Student: The starting design is a nanobody against a bacterial acylphosphatase.

The target sequence is: MTIIRVHLQIAGRVQGVGYRAFTHQQAQLQGLSGYVRNLADGRVEAVAEGSENAIEALIRACRRGPQLARVDQVQLRLLDATGEFSDFLIRR

The nanobody sequence is: QLQLVESGGGLVQAGGSMRLSCAASGFAEIFRIGWHRQAPGKQRELVAKILASHTSYDDSVKGRFTISRDNTKNTVYLQMNSLKVEDTAVYYCAALAVIQTPFNDYWGQGTQVTVSS

The predicted pose of the binder on its target:
Amino acid sequence: MTIIRVHLQIAGRVQGVGYRAFTHQQAQLQGLSGYVRNLADGRVEAVAEGSENAIEALIRACRRGPQLARVDQVQLRLLDATGEFSDFLIRR
Amino acid sequence: QLQLVESGGGLVQAGGSMRLSCAASGFAEIFRIGWHRQAPGKQRELVAKILASHTSYDDSVKGRFTISRDNTKNTVYLQMNSLKVEDTAVYYCAALAVIQTPFNDYWGQGTQVTVSS
Repeated sequence: MTIIRVHLQIAGRVQGVGYRAFTHQQAQLQGLSGYVRNLADGRVEAVAEGSENAIEALIRACRRGPQLARVDQVQLRLLDATGEFSDFLIRR
Repeated sequence: QLQLVESGGGLVQAGGSMRLSCAASGFAEIFRIGWHRQAPGKQRELVAKILASHTSYDDSVKGRFTISRDNTKNTVYLQMNSLKVEDTAVYYCAALAVIQTPFNDYWGQGTQVTVSS
């Protein structure tokens, strides 16, 4: 099983709408490790490591977002996993 | 607007080589891209794919086929060596794209590869 890493930057009305909690819940459902945090410019950043199928599911969830969010763009970079995360955390 | 266009197919003698190309246009981010094939009377099967920096191959083509990508041209290649009659099929390029439109698989029209004995 190949473990991959994704780096997501999400733009839109995505802060103050429960986006980090939503992302955390979705990552836990899929068994992903990593983190989600707010960026100073109003975007949300997420880094996740896990299986191809779990990462696909997280990406689809992040494009939807929680009900109060408006997701305008999801920028994605796929990377090899480093194994540095043991859990999925909300940061800052 | 999103297009995958395959090229490079044709007729080749068993033991020969052939290189397929897949030009991807309109894609901002690609999650997964690769090649599938469908032989007459058979189901479409995965041949090779690229996901991040990892390549993977169906066992039937390992050591004979090589998938590669040129990001500057947004093009994916399938180098096919030591071709066998059993490799005769329509070869399809497929991509799972991460763009503003639905996060779905996209398919080219296919290119015929015929390996004669």

How does it sit on the target?

Tutor: It covers a helix and the neighbouring strands. With each chain numbered sequentially, not by an antibody scheme, binder F31 in CDR1 lies among target I4, I55, I59 and L78. Binder R32 forms salt bridges with target E52 and E56. CDR2 meets the target around I4, E52 and D80, while CDR3 reaches along the helix to R63. The structures, and every verdict on whether binding rises, falls or holds, are computed rather than measured.

Student: The first round is L51V in CDR2, where the leucine rests against target I4 and E52. What happens?

Tutor: The variant is a much better predicted binder and becomes the template, the design that further changes build on. Valine keeps the same neighbours, but in CDR3, Q100 trades its hydrogen bond to target R63 for a backbone pairing with V74, and binder T101 bonds to the backbone of target D72. The shorter side chain may let the nanobody settle against that strand.

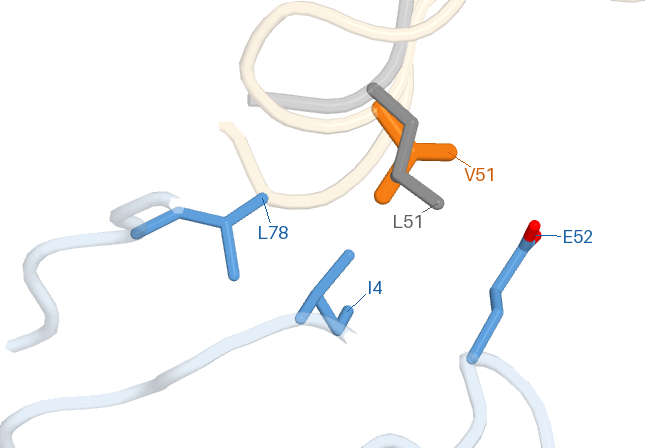
L51V beside target I4, E52 and L78, with the old side chain gray, the new one orange and target residues blue. In every panel, a dashed line is a polar contact in that particular model; some don't hold up in repeat predictions, and the text doesn't count them.

Student: What about V51A, trimming the valine that touches target I4 and E52?

Tutor: That is expected to hurt badly, and no reliable binding arrangement emerges. Valine may be about the size this spot accommodates, with leucine too long and alanine too small.

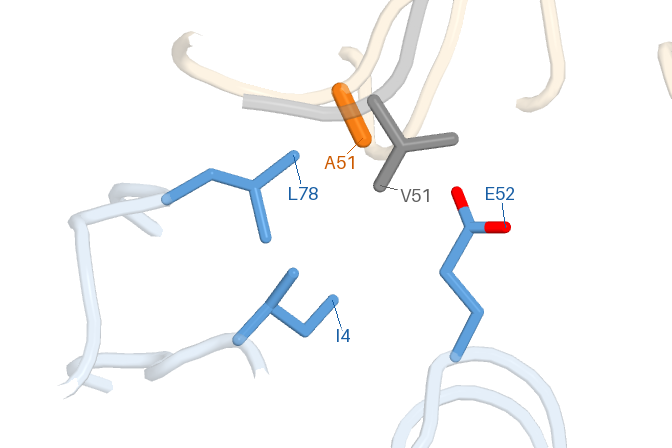
V51A with target I4, E52 and L78.

Student: In CDR2, S53 hydrogen-bonds to target D80. How does S53A fare?

Tutor: It is a poorer predicted binder. Alanine makes no lasting contact, and the CDR3 bonds to target D72 and V74 disappear too. The serine hydroxyl probably helps hold the whole binder in position.

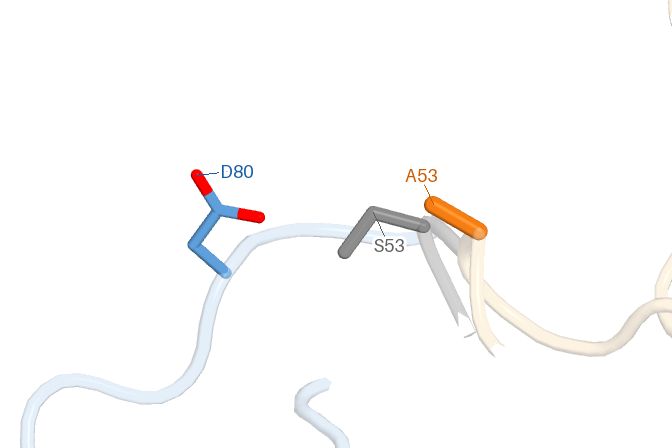
S53A with target D80.

Student: Next come F31Y and T101N together. F31 sits in the hydrophobic patch between helix and strands, and T101 bonds to the backbone of target D72.

Tutor: The pair is expected to hurt considerably. Tyrosine stays in the patch and bonds to the backbone of target E52, while asparagine bonds to target R63 instead of D72. Burying a hydroxyl or leaving the strand could be costly, but the effects cannot be separated.

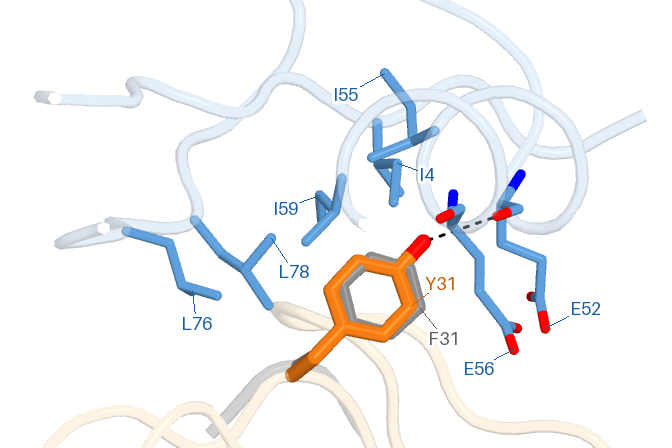
F31Y among target I4, E52, I55, E56, I59, L76 and L78.

Student: And K49Y with H54R in CDR2? K49 forms a salt bridge with target E52, and H54 leans on target T2.

Tutor: This is a far poorer predicted binder, with no dependable placement on the target. Losing the salt bridge is a plausible cause, though the long arginine may contribute.

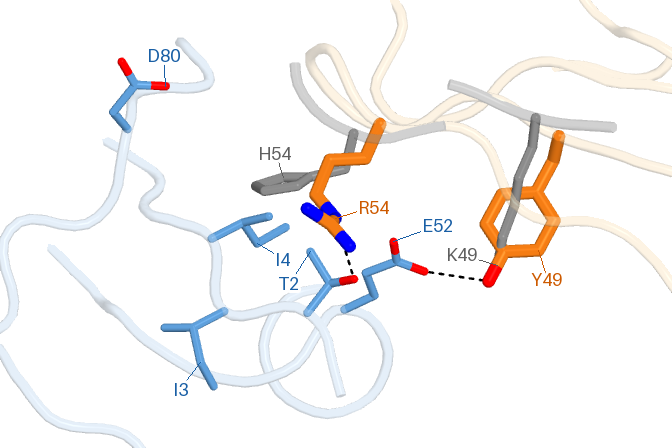
K49Y and H54R with target T2, I3, I4, E52 and D80.

Student: In CDR3, Q100 touches target Q73 and pairs backbone to backbone with V74. What does Q100H do?

Tutor: It is expected to help, and it joins V51 in the template. Histidine keeps the backbone pairing, though the packing against target Q73 drops away. The contacts do not explain the gain.

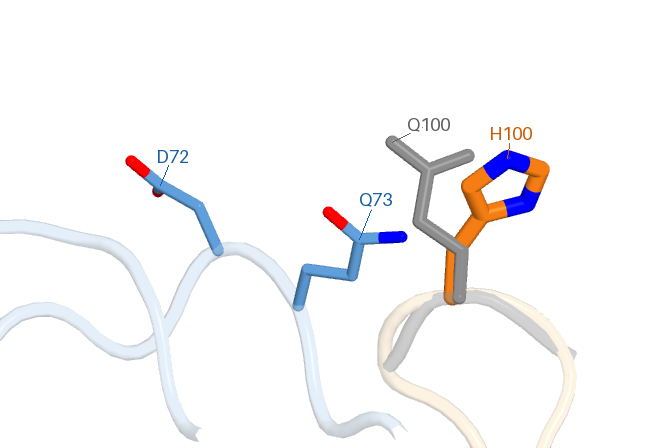
Q100H beside target D72 and Q73.

Student: Then H100G removes the side chain from that residue, whose backbone pairs with target V74.

Tutor: Predicted binding is about unchanged, and the template keeps histidine. Glycine makes the same pairing, which suggests that this bond needs no particular side chain.

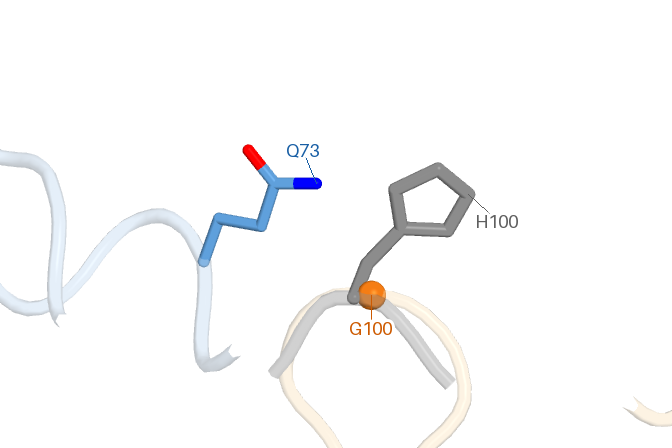
H100G beside target Q73.

Student: F103 in CDR3 lies against target E56, I59 and R60, and its backbone bonds to R60. What about F103G?

Tutor: The change is expected to hurt severely. The nanobody can no longer be placed with confidence. Glycine probably both strips away the packing on the helix and loosens the loop.

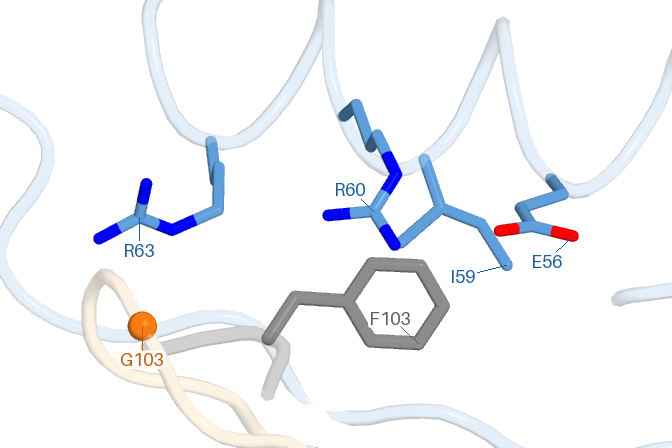
F103G, overlaid on the template's pose, with target E56, I59, R60 and R63.

Student: Back in CDR1, E29 touches target L76. How does E29Y do?

Tutor: It makes a much poorer predicted binder. Tyrosine keeps that contact and adds packing and a hydrogen bond with target Q75, but binder V51 loses target I4, and binder T101 loses D72. Accommodating the ring may pull the binder away elsewhere.

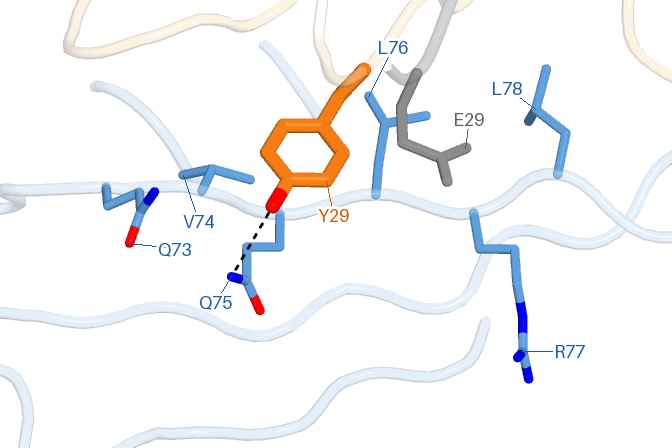
E29Y along the target stretch from Q73 to L78.

Student: Suppose V51H is combined with F103W. The valine meets target I4 and E52, and the phenylalanine covers the helix around I59.

Tutor: Together they are expected to hurt greatly, and no trustworthy complex results. Both side chains grow, so crowding is plausible, but neither can be blamed individually.

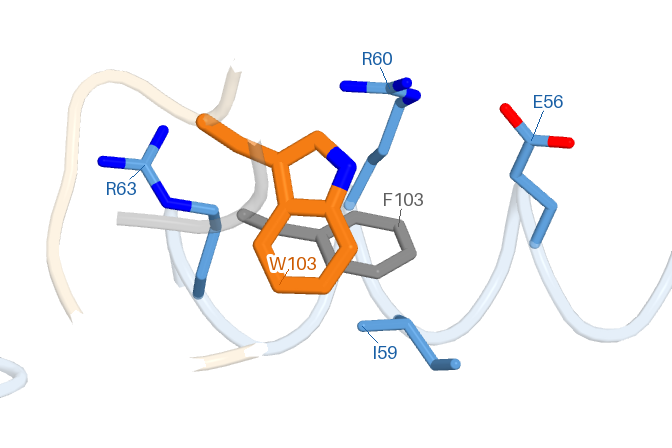
F103W, overlaid on the template's pose, with target E56, I59, R60 and R63.

Student: V98 in CDR3 sits against target V74 and L76. What comes of V98Y?

Tutor: A far poorer predicted binder. Tyrosine reaches target R63 and bonds to the backbone of V74, but leaves L76. Binder H100 and T101 lose their bonds to the strand, so the bulky ring seems to displace the loop.

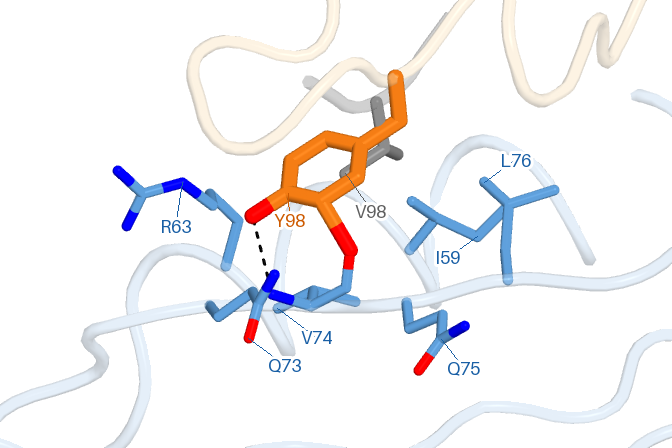
V98Y with target I59, R63 and Q73 through L76.

Student: How about K49N alone, at the lysine that pairs with target E52?

Tutor: It is expected to hurt a great deal. Asparagine finds no stable partner, and CDR3 lets go of target D72 and V74. A short, neutral side chain cannot replace the salt bridge, which probably steadies the wider interface.

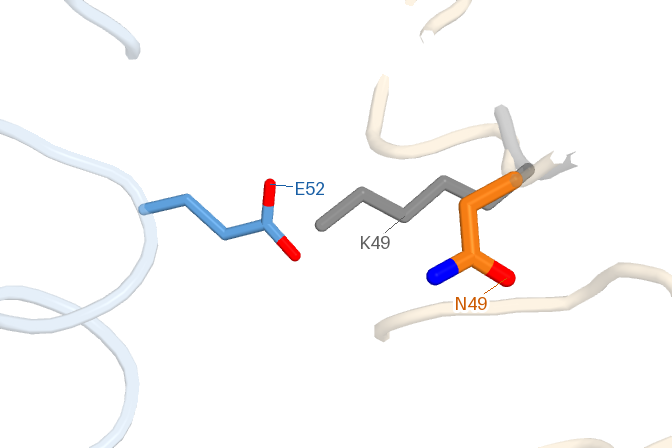
K49N with target E52.

Student: The next round is F31Q. The ring there contacts target I4, the helix from E52 to I59, and L76 and L78.

Tutor: The result is a much poorer predicted binder. Glutamine leaves the helix, lies along target L76 to L78 and bonds to the backbone of L78. A polar amide is presumably a poor filler for this hydrophobic patch.

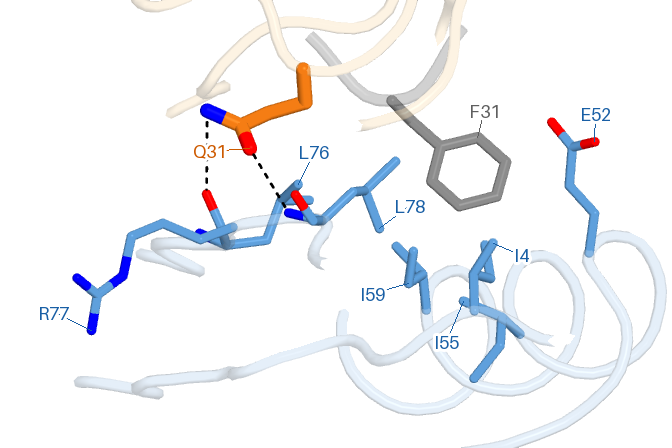
F31Q with target I4, E52, I55, I59 and L76 through L78.

Student: What of H54N with P102G? H54 touches target T2, while P102 in CDR3 only grazes target R63.

Tutor: The pair is expected to make little difference, so the template stays. Asparagine still meets target T2 and glycine still brushes R63. The CDR3 bonds to target D72 and V74 vanish, so losing them does not always carry a predicted cost.

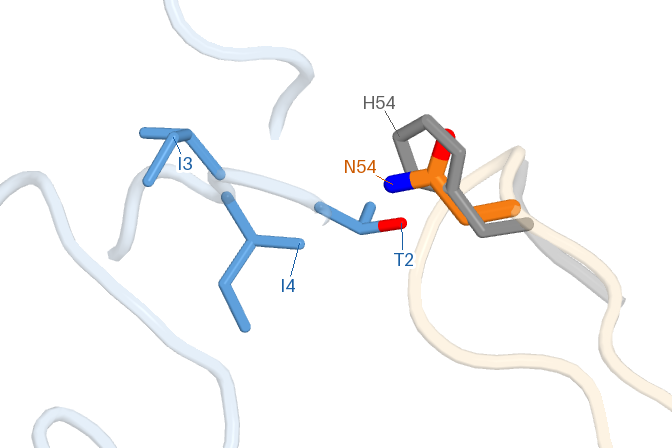
H54N beside target T2, I3 and I4.

Student: Now T101V and F103L. The threonine bonds to the backbone of target D72, and the phenylalanine rests on target E56, I59 and R60.

Tutor: This combination is expected to hurt markedly. Valine lies against target R63 and D72. Leucine keeps I59 and R60 and adds a backbone bond to R63, but loses E56. Reduced coverage of the helix may be responsible, though this round does not isolate it.

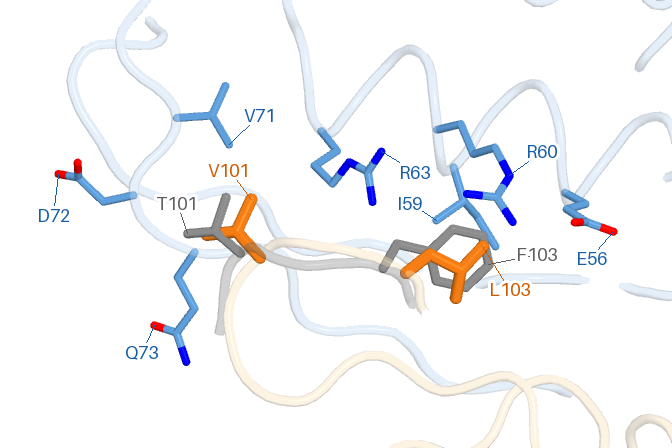
T101V and F103L with target E56, I59, R60, R63 and V71 through Q73.

Student: And F31M, replacing the ring between the target's helix and strands with a flexible hydrophobic chain?

Tutor: It too is a far poorer predicted binder. Methionine holds target I55, E56, I59 and L78 but misses I4, E52 and L76. The patch appears to need the ring's breadth as well as its hydrophobicity.

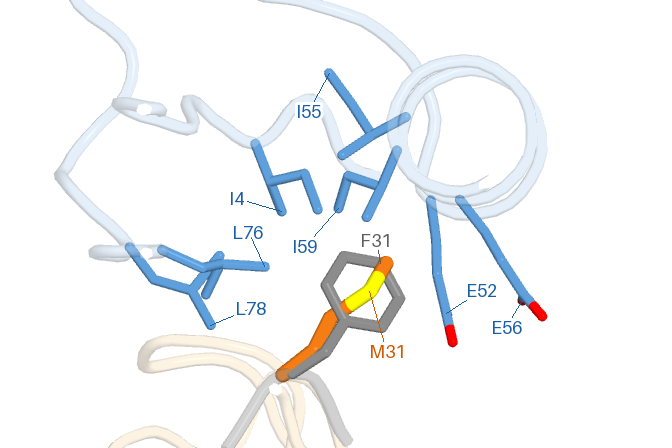
F31M among target I4, E52, I55, E56, I59, L76 and L78.

Student: What about E29D with T101V? E29 touches target L76, and T101 bonds to the backbone of target D72.

Tutor: These are expected to help, and both enter the template. Aspartate keeps the contact with target L76 and bonds to its backbone, while valine nestles against target V71 and D72. Binder H100 now bonds to the D72 backbone and touches Q73. The fit along the strand seems closer, although neither change earns the credit alone. It also hints that F103L was the trouble in the earlier pairing with T101V.

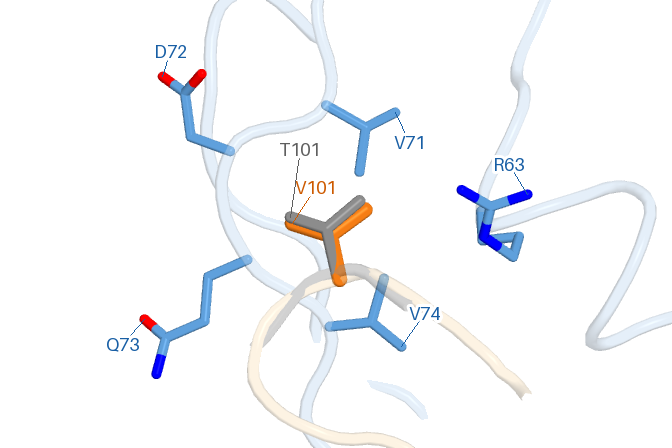
T101V with target R63 and V71 through V74.

Student: How does F31R fare, at the ring surrounded by target I4, I55, I59, L76 and L78?

Tutor: It is expected to hurt heavily, leaving no convincing bound arrangement. Although target E52 and E56 are nearby, burying a charge among hydrophobic side chains probably costs too much.

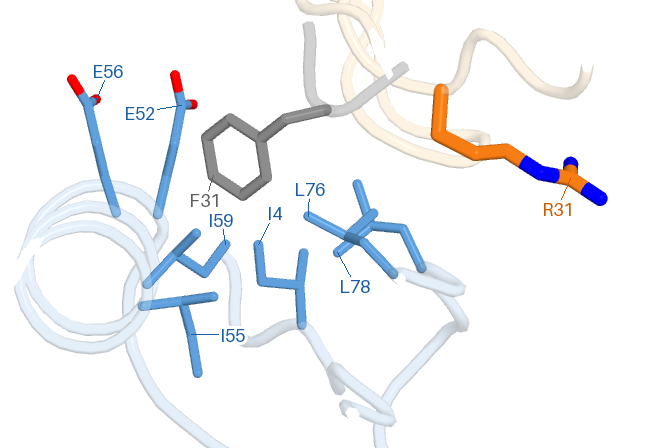
F31R, overlaid on the template's pose, with target I4, E52, I55, E56, I59, L76 and L78.

Student: Which design ranks highest overall?

Tutor: The one carrying E29D, L51V, Q100H and T101V. It is a far better predicted binder than the start, and its interface is modelled with confidence.

Its sequence is: QLQLVESGGGLVQAGGSMRLSCAASGFADIFRIGWHRQAPGKQRELVAKIVASHTSYDDSVKGRFTISRDNTKNTVYLQMNSLKVEDTAVYYCAALAVIHVPFNDYWGQGTQVTVSS

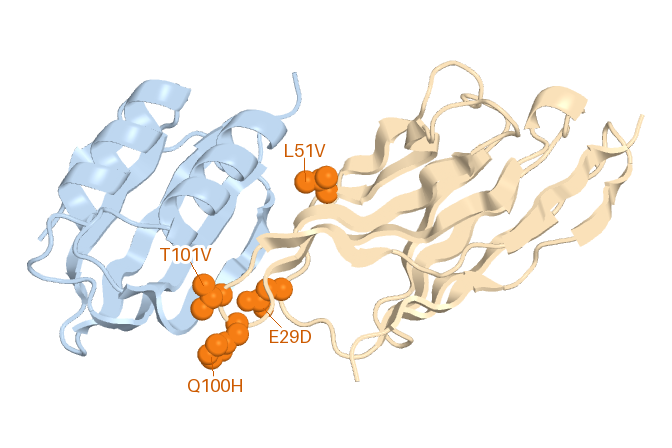
The final complex, with the target pale blue, the binder pale orange and the side chains that differ from the start as orange spheres.

Student: So what does this target want from a binder?

Tutor: The predictions favor phenylalanine at binder position 31, filling the hydrophobic patch, and at 103, covering the helix. They favor positive charge facing target E52 and E56, supplied by K49 and R32, though R32 is never varied. In CDR2 they prefer a compact valine at 51 and a serine at 53 to bond with target D80. Along the target strand from V71 to L76, they favor V98, H100, and D29 together with V101. Position 100 also tolerates glycine, and 54 and 102 accept asparagine and glycine as a pair.

They argue against polar, charged or flexible replacements for F31, bulky rings at 29 or 98, cutting 51 down to alanine or 103 to glycine, and giving up the K49 salt bridge or the S53 hydroxyl. A new hydrogen bond is not expected to help when it comes at the expense of the surrounding fit.